# Shaping a minibinder against a bacterial transposase

We begin with a 65-residue minibinder, two helices with a strand between them, that has no reliable placement on its target, a bacterial transposase of the IS200/IS605 family.

Here is the target: MKKKFATKGRSVSGLKAHLVLTTKYRCKVFTSDMLNELHDIFADLMEKWDGDLVEFNGEADHIHLLFQYHPDVPLSNLVNNLKSVSSRKLRQQFSEELDKIYSKNVVWNSSYFIASCGGVTINQLKKYIENQDRPAG

And here is our starting design: DDEEIREEARRMIKKIRRFARALGGEVEVNFDDKNPEELRIFLEDAKIVLEYLQKKLEELIKEAQ

Structure prediction before any mutation:
């Protein structure tokens, strides 16, 4: 029997987050095949967390995820899981390539960049926009 | 150059944090151990995040009107 986080479907309970992960030591590690596999891995992981992977972009030394997640999920736990599982699964498939670059079982930098957005009142939004100088482009 | 890029990163993070807080979110970042090349990539990614947050804010304001 599978439980889903959609039990509060009438209430807005989904949050979106942008996550940027970089490779350990900023090595240019990822090939197109690795990035395609990472895309699938992260899509599967987000499904297991009852969320959705909305966008995925990658370069040889970093990736950028946009994903939706349930507000009951501690975001740091989610990120740690994404890093740990993706590192393990990627190495299972590309160990020969990765072992040339890293002597340890590591792919990701310990630091990451994440920004999330959640519920906000309309008055807070209006005040924020009204008090905002336009950002210089 | 190293300090200039770090200062720019700090300003970008403050800006993103303001937008994220307006949307009920937060920003978590650590860049003390990043070199200038890593900071330039960080800034490119931060701009993408900022654009997303701005679009989200605009959508919510339009929905409220």

Every structure and binding outcome we discuss is computed, not measured. Mutations are always in the binder, and each mutant is built on the best design so far and compared with it.

## 1. Ala46 to Gln

Ala46 sits in the second helix, with no contacts we can trust. The predicted effect of glutamine on binding is detrimental, so we keep alanine. The mutant is also poorly placed, leaving no contacts to explain the loss.

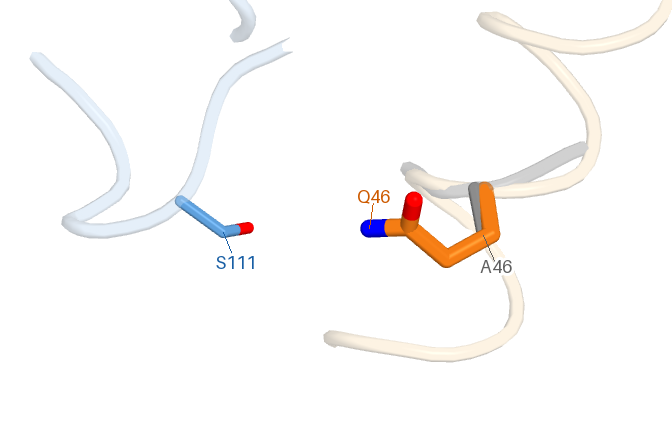
Ala46 to Gln near target Ser111, with the old binder overlaid on the new pose; the old side chain is gray, the new one orange and target residues blue. These views use one predicted model apiece and draw its polar contacts as dashes; a bond that most other predictions lack is treated as absent in the text.

## 2. Asp33 to Thr

Next comes Asp33, a loop residue with no established partner. The binder bearing threonine is predicted to stick about as well as the starting design, which we keep. Removing this charge leaves the placement unresolved.

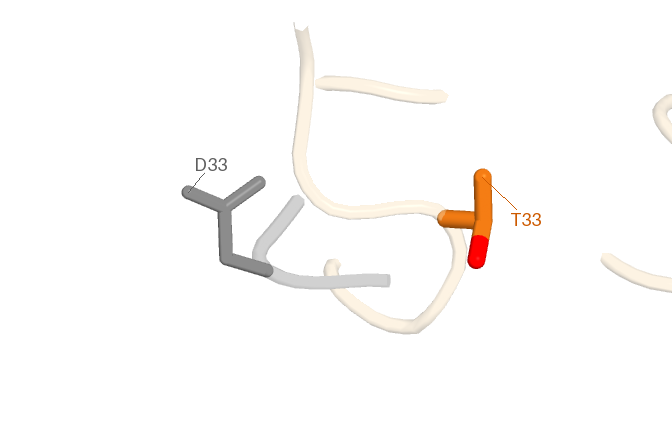
Asp33 to Thr in overlay, with no target residue close enough to draw.

## 3. Lys15 to Leu, Phe19 to Trp, Gly25 to Lys, Gln54 to Arg

Lys15 and Phe19 lie in the first helix, Gly25 in a loop and Gln54 in the second helix, all without dependable contacts. With these mutations in place, the target is engaged less well in the model, and we drop them. The placement stays uncertain, and we cannot single out a culprit.

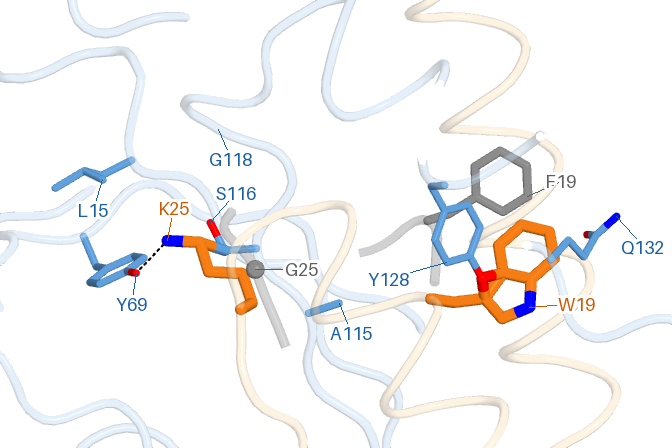
Gly25 to Lys and Phe19 to Trp, with target residues including Leu15, Tyr69 and Tyr128.

## 4. Tyr52 to Gln

Tyr52, in the second helix, likewise has no assignable partner. Glutamine seems unfavorable to predicted binding, so tyrosine stays. The aromatic ring may be useful, but neither complex is defined well enough to show how.

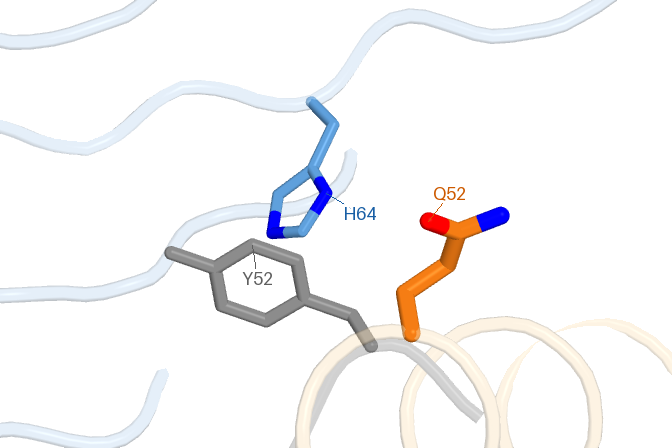
Tyr52 to Gln in overlay, beside target His64.

## 5. Asp45 to Gln

On the same helix we come to Asp45, its contacts also unknown. Modeling suggests that with glutamine the binder gains affinity, and we carry it forward.

Now we have a well-defined complex. Gln45 packs against target Val20 and Thr22 and hydrogen bonds to Thr22. A longer, neutral amide probably reaches this target strand without the cost of burying a charge.

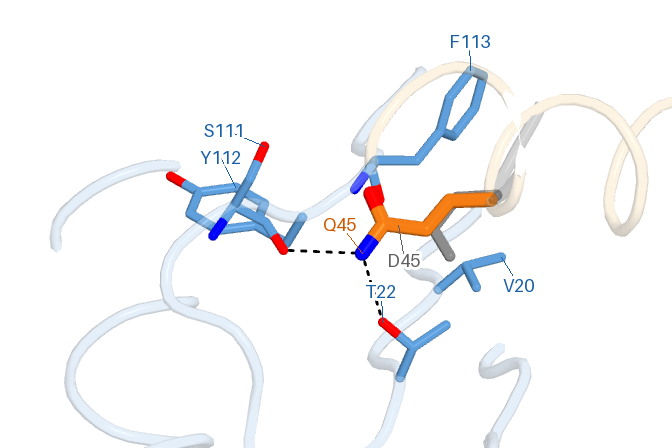
Asp45 to Gln in overlay, among target Val20, Thr22, Ser111, Tyr112 and Phe113.

## 6. Glu28 to Ala

Glu28, on the binder's strand, only grazes target Ile114. The computed effect of alanine on binding is neutral, so we do not adopt it here. Ala28 rests against target Leu75 and Ser76, and its backbone hydrogen bonds with that of Ile114. Notice that added contacts need not improve a design.

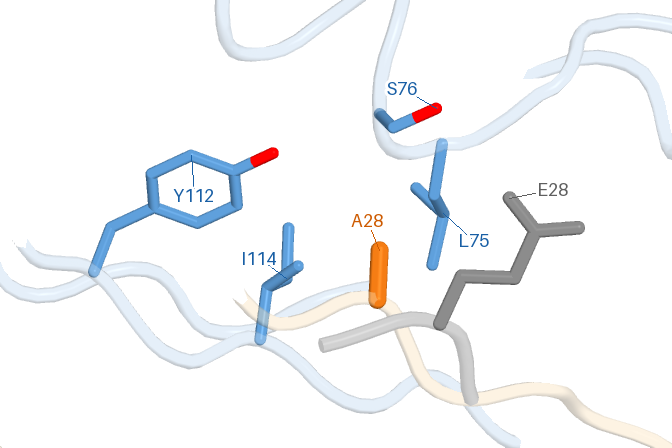
Glu28 to Ala in overlay, with target Leu75, Ser76, Tyr112 and Ile114.

## 7. Leu23 to Asp, Gln45 to Ile, Ala46 to Glu, Ile61 to Tyr

Leu23, in the first helix, contacts target Val120. In the second, Gln45 bonds to target Thr22, Ala46 brushes target Phe113, and Ile61 meets target Tyr128 and Ile129.

The binder bearing these mutations is predicted to stick worse, and we discard it. Its placement becomes uncertain again. Losing the amide or putting acids beside nonpolar groups could each be responsible.

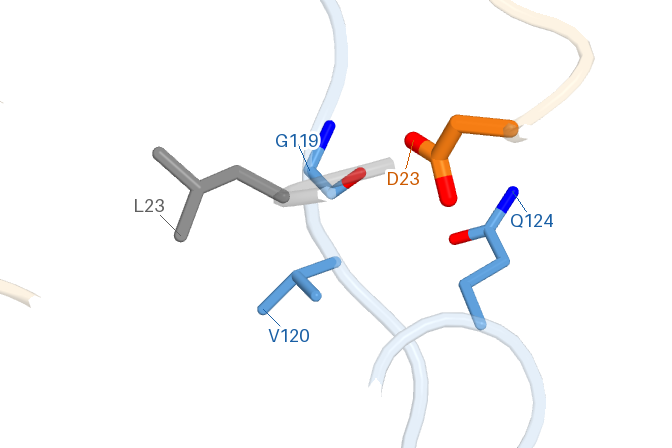
Leu23 to Asp overlaid on the earlier pose, near target Gly119, Val120 and Gln124.

## 8. Leu53 to Gln

Leu53, in the second helix, makes glancing contact with target His18. With glutamine in place, the target is engaged less well in the prediction, so leucine stays. The mutant has no settled position, suggesting that a nonpolar side chain here supports the interface or the binder's own fold.

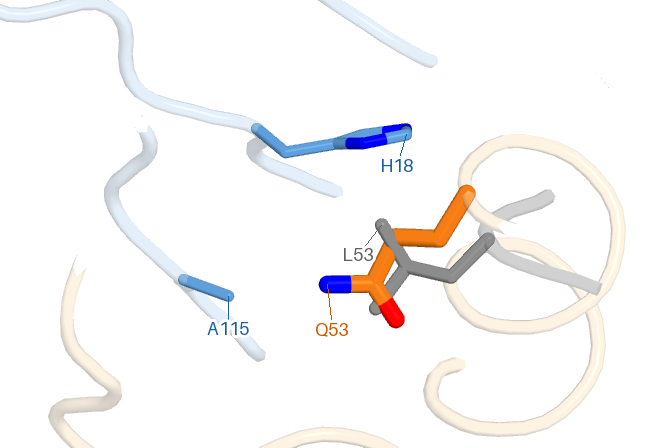
Leu53 to Gln, with target His18 and Ala115.

## 9. Glu28 to Ala, Ile41 to Val, Ile48 to Tyr, Lys56 to Glu

Glu28 again starts out grazing target Ile114. Along the second helix, Ile41 skims target Thr22 and Asn109, Ile48 rests on target His62, and Lys56 has no consistent partner.

Together, these mutations seem highly favorable to predicted binding, and we keep them all. Ala28 meets target Ser76 and pairs backbones with Ile114, while Val41 settles against target Thr22. Tyr48 lies against target Val20 and His64. Glu56 forms a salt bridge with target Lys16 and contacts Cys117.

A broad ring and a complementary charge plausibly help. Alanine alone is neutral, so the other mutations probably matter, but we cannot divide the credit.

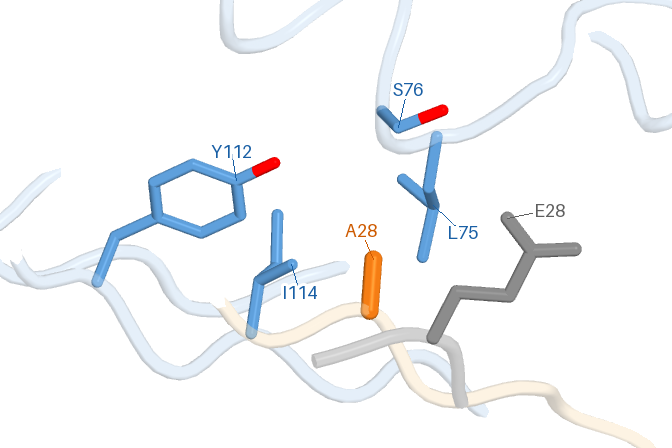
Glu28 to Ala in overlay, beside target Leu75, Ser76, Tyr112 and Ile114.

## 10. Ala46 to Gly

Ala46 now presses against target Phe113. Modeling suggests that with glycine the binder gains affinity, and this becomes the best design so far.

Gly46 hardly reaches that ring, but binder Met12 now packs against it, and binder Leu23 gains a backbone hydrogen bond with target Gly119. Glycine usually costs a helix stability; here, removing a methyl group may let the partners seat more closely.

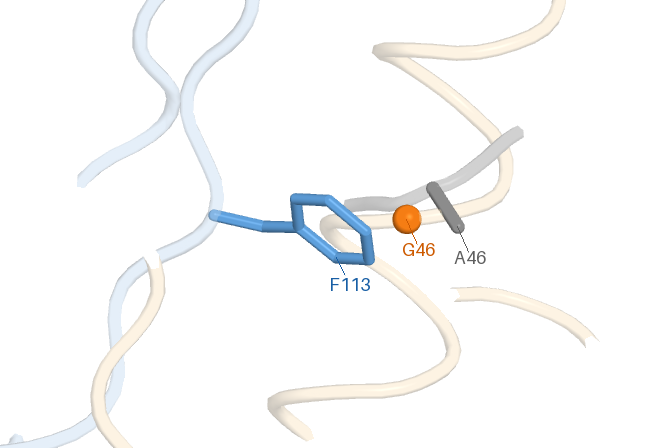
Ala46 to Gly, beside target Phe113.

## 11. Gly24 to Gln, Tyr48 to Asn

Gly24, in a loop, lightly touches target Leu15, Gly119 and Val120, while Tyr48 covers target Val20 and His64. The predicted effect of this pair on binding is strongly detrimental, and we keep neither.

Gln24 makes only faint contacts, and Asn48 loses target His64. The hydrogen bonds from binder Leu23 to target Gly119 and binder Gln45 to target Thr22 also disappear. The missing ring, a less flexible loop, or both may be responsible.

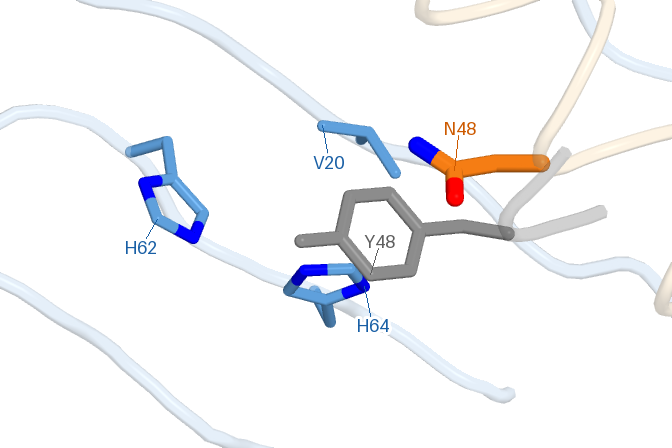
Tyr48 to Asn, with target Val20, His62 and His64.

## 12. Ala20 to Lys, Asn30 to Leu, Phe42 to Leu, Tyr52 to Thr

Ala20, in the first helix, skims target Ala115 and Ser116. Asn30, on the strand, hydrogen bonds to the target backbone at Ser110 and Tyr112. In the second helix, Phe42 covers target Ser111 through Phe113, and Tyr52 bonds to the backbone of target Lys16 while contacting His18 and nearby residues.

The binder bearing these mutations is predicted to stick far worse, so we move on without them. No dependable placement survives, perhaps because two rings and a polar anchor vanish as lysine enters a tight space.

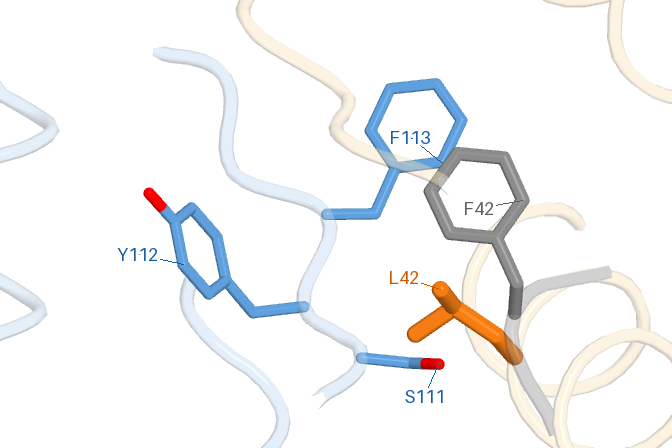
Phe42 to Leu overlaid on the earlier pose, with target Ser111, Tyr112 and Phe113.

## 13. Ala28 to Phe

Ala28 touches target Leu75 and pairs backbones with Ile114. With phenylalanine in place, the target is engaged far less well in the model, so alanine stays.

Phe28 keeps those contacts and adds target Ser76. However, binder Glu26 loses target Leu15 and Tyr69, and binder Val41 loses target Asn109. Since flexible glutamate and alanine perform alike earlier, the trouble may be rigid bulk shifting the binder.

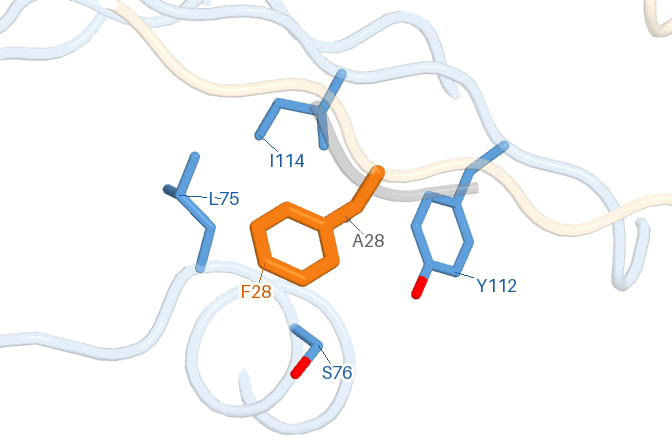
Ala28 to Phe, with target Leu75, Ser76, Tyr112 and Ile114.

## 14. Glu26 to Tyr, Gln45 to His, Tyr48 to Ala, Leu57 to Lys

Glu26, on the strand, hydrogen bonds to target Tyr69 and Ser116. Gln45 bonds to target Thr22 and the backbones of Val20, Ser111 and Tyr112. Tyr48 covers target Val20 and His64, and Leu57, further along the helix, just reaches target Leu125.

This combination seems very unfavorable to predicted binding, and we discard it. The binder can no longer be placed with confidence. Histidine may not reproduce the amide's network, and alanine cannot fill a ring's space, though neither is tested alone.

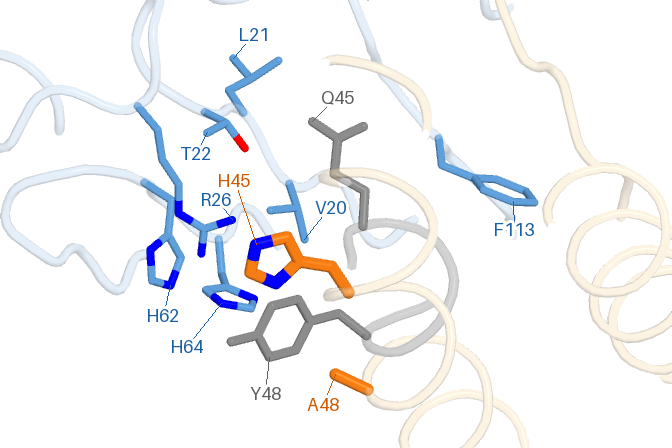
Gln45 to His and Tyr48 to Ala overlaid on the earlier pose, with target residues including Val20, Thr22 and His64.

## 15. Phe31 to Asn, Glu44 to Gln

Phe31, in a loop, brushes target Ser111, and Glu44, in the second helix, forms a salt bridge with target Arg26. Modeling suggests that with these mutations the binder loses affinity, so neither is kept.

Asn31 retains the light touch, but Gln44 finds no lasting partner, and binder Glu38 loses its hydrogen bond to target Ser110. The broken charge pair is a plausible cause, although the loop mutation may contribute.

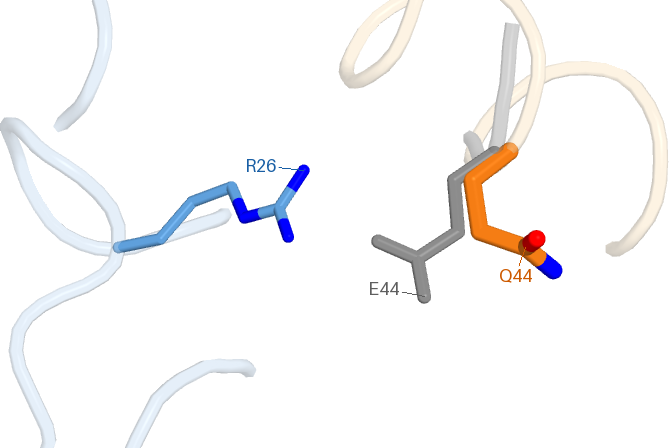
Glu44 to Gln, beside target Arg26.

## 16. Ile16 to Val, Val27 to Ile

Ile16, in the first helix, and Val27, on the strand, both lean on target Phe113, and Val27 also meets target Ala115. The computed effect of this swap on binding is favorable, and we carry both forward.

Val16 still contacts target Phe113, while Ile27 keeps only Ala115. Elsewhere, binder Glu26 trades target Leu15 for Leu75, binder Leu60 gains target Ile122, and binder Ile61 loses target Ile129. Redistributing nonpolar volume may refine the fit.

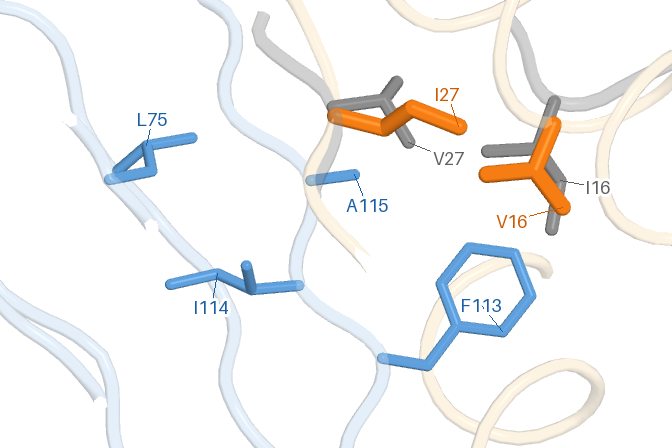
Val27 to Ile and Ile16 to Val, with target Leu75, Phe113, Ile114 and Ala115.

## 17. Val29 to Tyr

Val29 is another strand residue resting on target Phe113. The binder bearing tyrosine is predicted to stick far worse, so we keep valine. The complex becomes ill-defined, probably because a large ring cannot fit among the side chains already surrounding that phenylalanine.

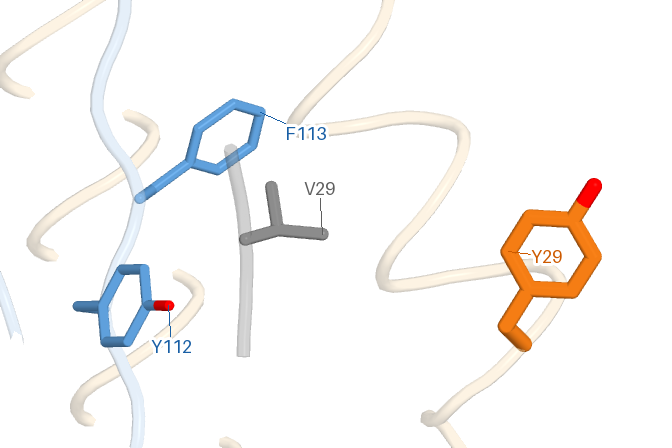
Val29 to Tyr overlaid on the earlier pose, with target Tyr112 and Phe113.

## 18. Leu23 to Tyr, Phe42 to Tyr, Leu57 to Val, Ile61 to Tyr

Leu23 contacts target Cys117 and pairs backbones with Gly118 and Gly119. Phe42 covers target Ser111 through Phe113, Leu57 grazes target Leu125, and Ile61 has no regular partner.

With these mutations in place, the target is engaged far less well in the prediction, and we drop them. Tyr42 preserves the old contacts, Val57 loses touch, and Tyr61 reaches target Leu125, Lys126 and Ile129. Tyr23 also meets target Leu125 but gives up Cys117 and Gly119, while binder Leu60 loses target Ile122. The added bulk may displace better packing.

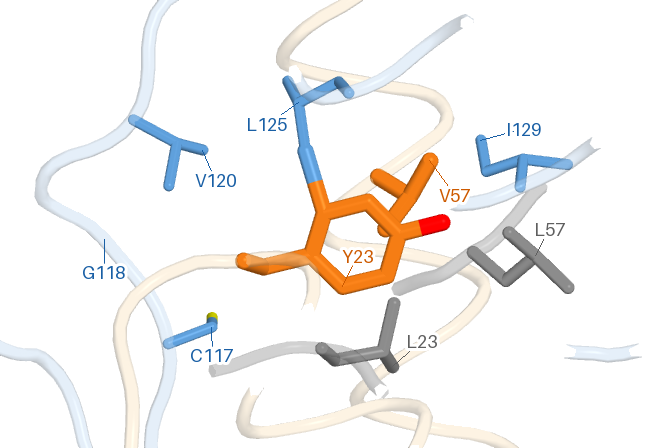
Leu23 to Tyr and Leu57 to Val, with target Cys117, Gly118, Val120, Leu125 and Ile129.

## 19. Tyr52 to Trp

In the best design so far, Tyr52 lies against target His18. Modeling suggests that with tryptophan the binder retains about the same affinity, so tyrosine stays. Trp52 spreads across target Lys16 through His18, Leu66, and Ala115 through Cys117. Either ring seems to serve, and the contacts do not explain why broader coverage brings no gain.

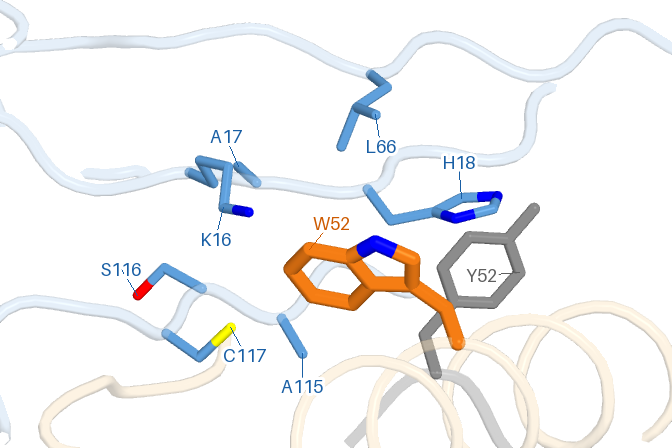
Tyr52 to Trp, with target residues including Lys16, His18, Leu66 and Cys117.

## What this target wants from a binder

Our best design is mutant 16, predicted to bind far better than the start, with a well-defined interface. Its new residues are Val16, Ile27, Ala28, Val41, Gln45, Gly46, Tyr48 and Glu56.

Here is its sequence: DDEEIREEARRMIKKVRRFARALGGEIAVNFDDKNPEELRVFLEQGKYVLEYLQKELEELIKEAQ

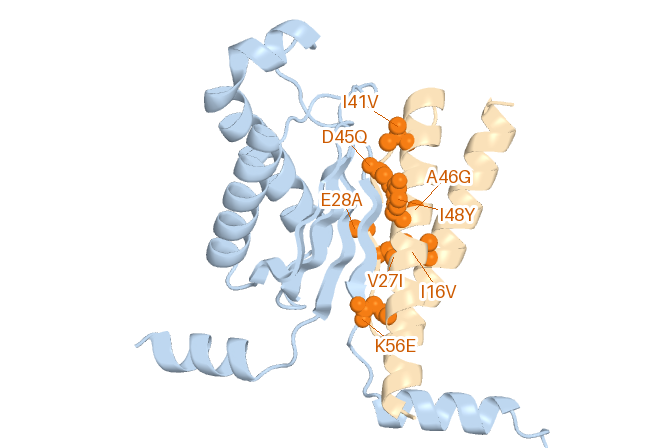
The whole final complex, with the target pale blue, the binder pale orange and side chains that differ from the start as orange spheres.

So what do the predictions favor? First, a binder strand whose backbone at positions 26, 28 and 30 pairs with target Ser116, Ile114 and Tyr112. Beside it, they favor a nonpolar pocket for target Phe113, built from binder Met12, Ile13, Val16, Val29 and Phe42, with glycine at 46 apparently leaving room.

Along the second helix, the clearest preference is glutamine at 45, hydrogen bonding to target Thr22 and nearby backbone. The favored design also has aromatic rings at 48 and 52, against target His64 and His18, and leucines at 23, 53 and 60, against the target stretch from Ala115 to Leu125. Glutamates at 38, 44 and 56 answer target Lys24, Arg26 and Lys16. Several of these preferences rest only on contacts or grouped mutations.

Finally, the predictions disfavor large rings at binder positions 28 and 29, aspartate at 45, and glutamine at 46, 52 or 53. They favor side chains that fit the available space, and touching more of the target is not enough on its own.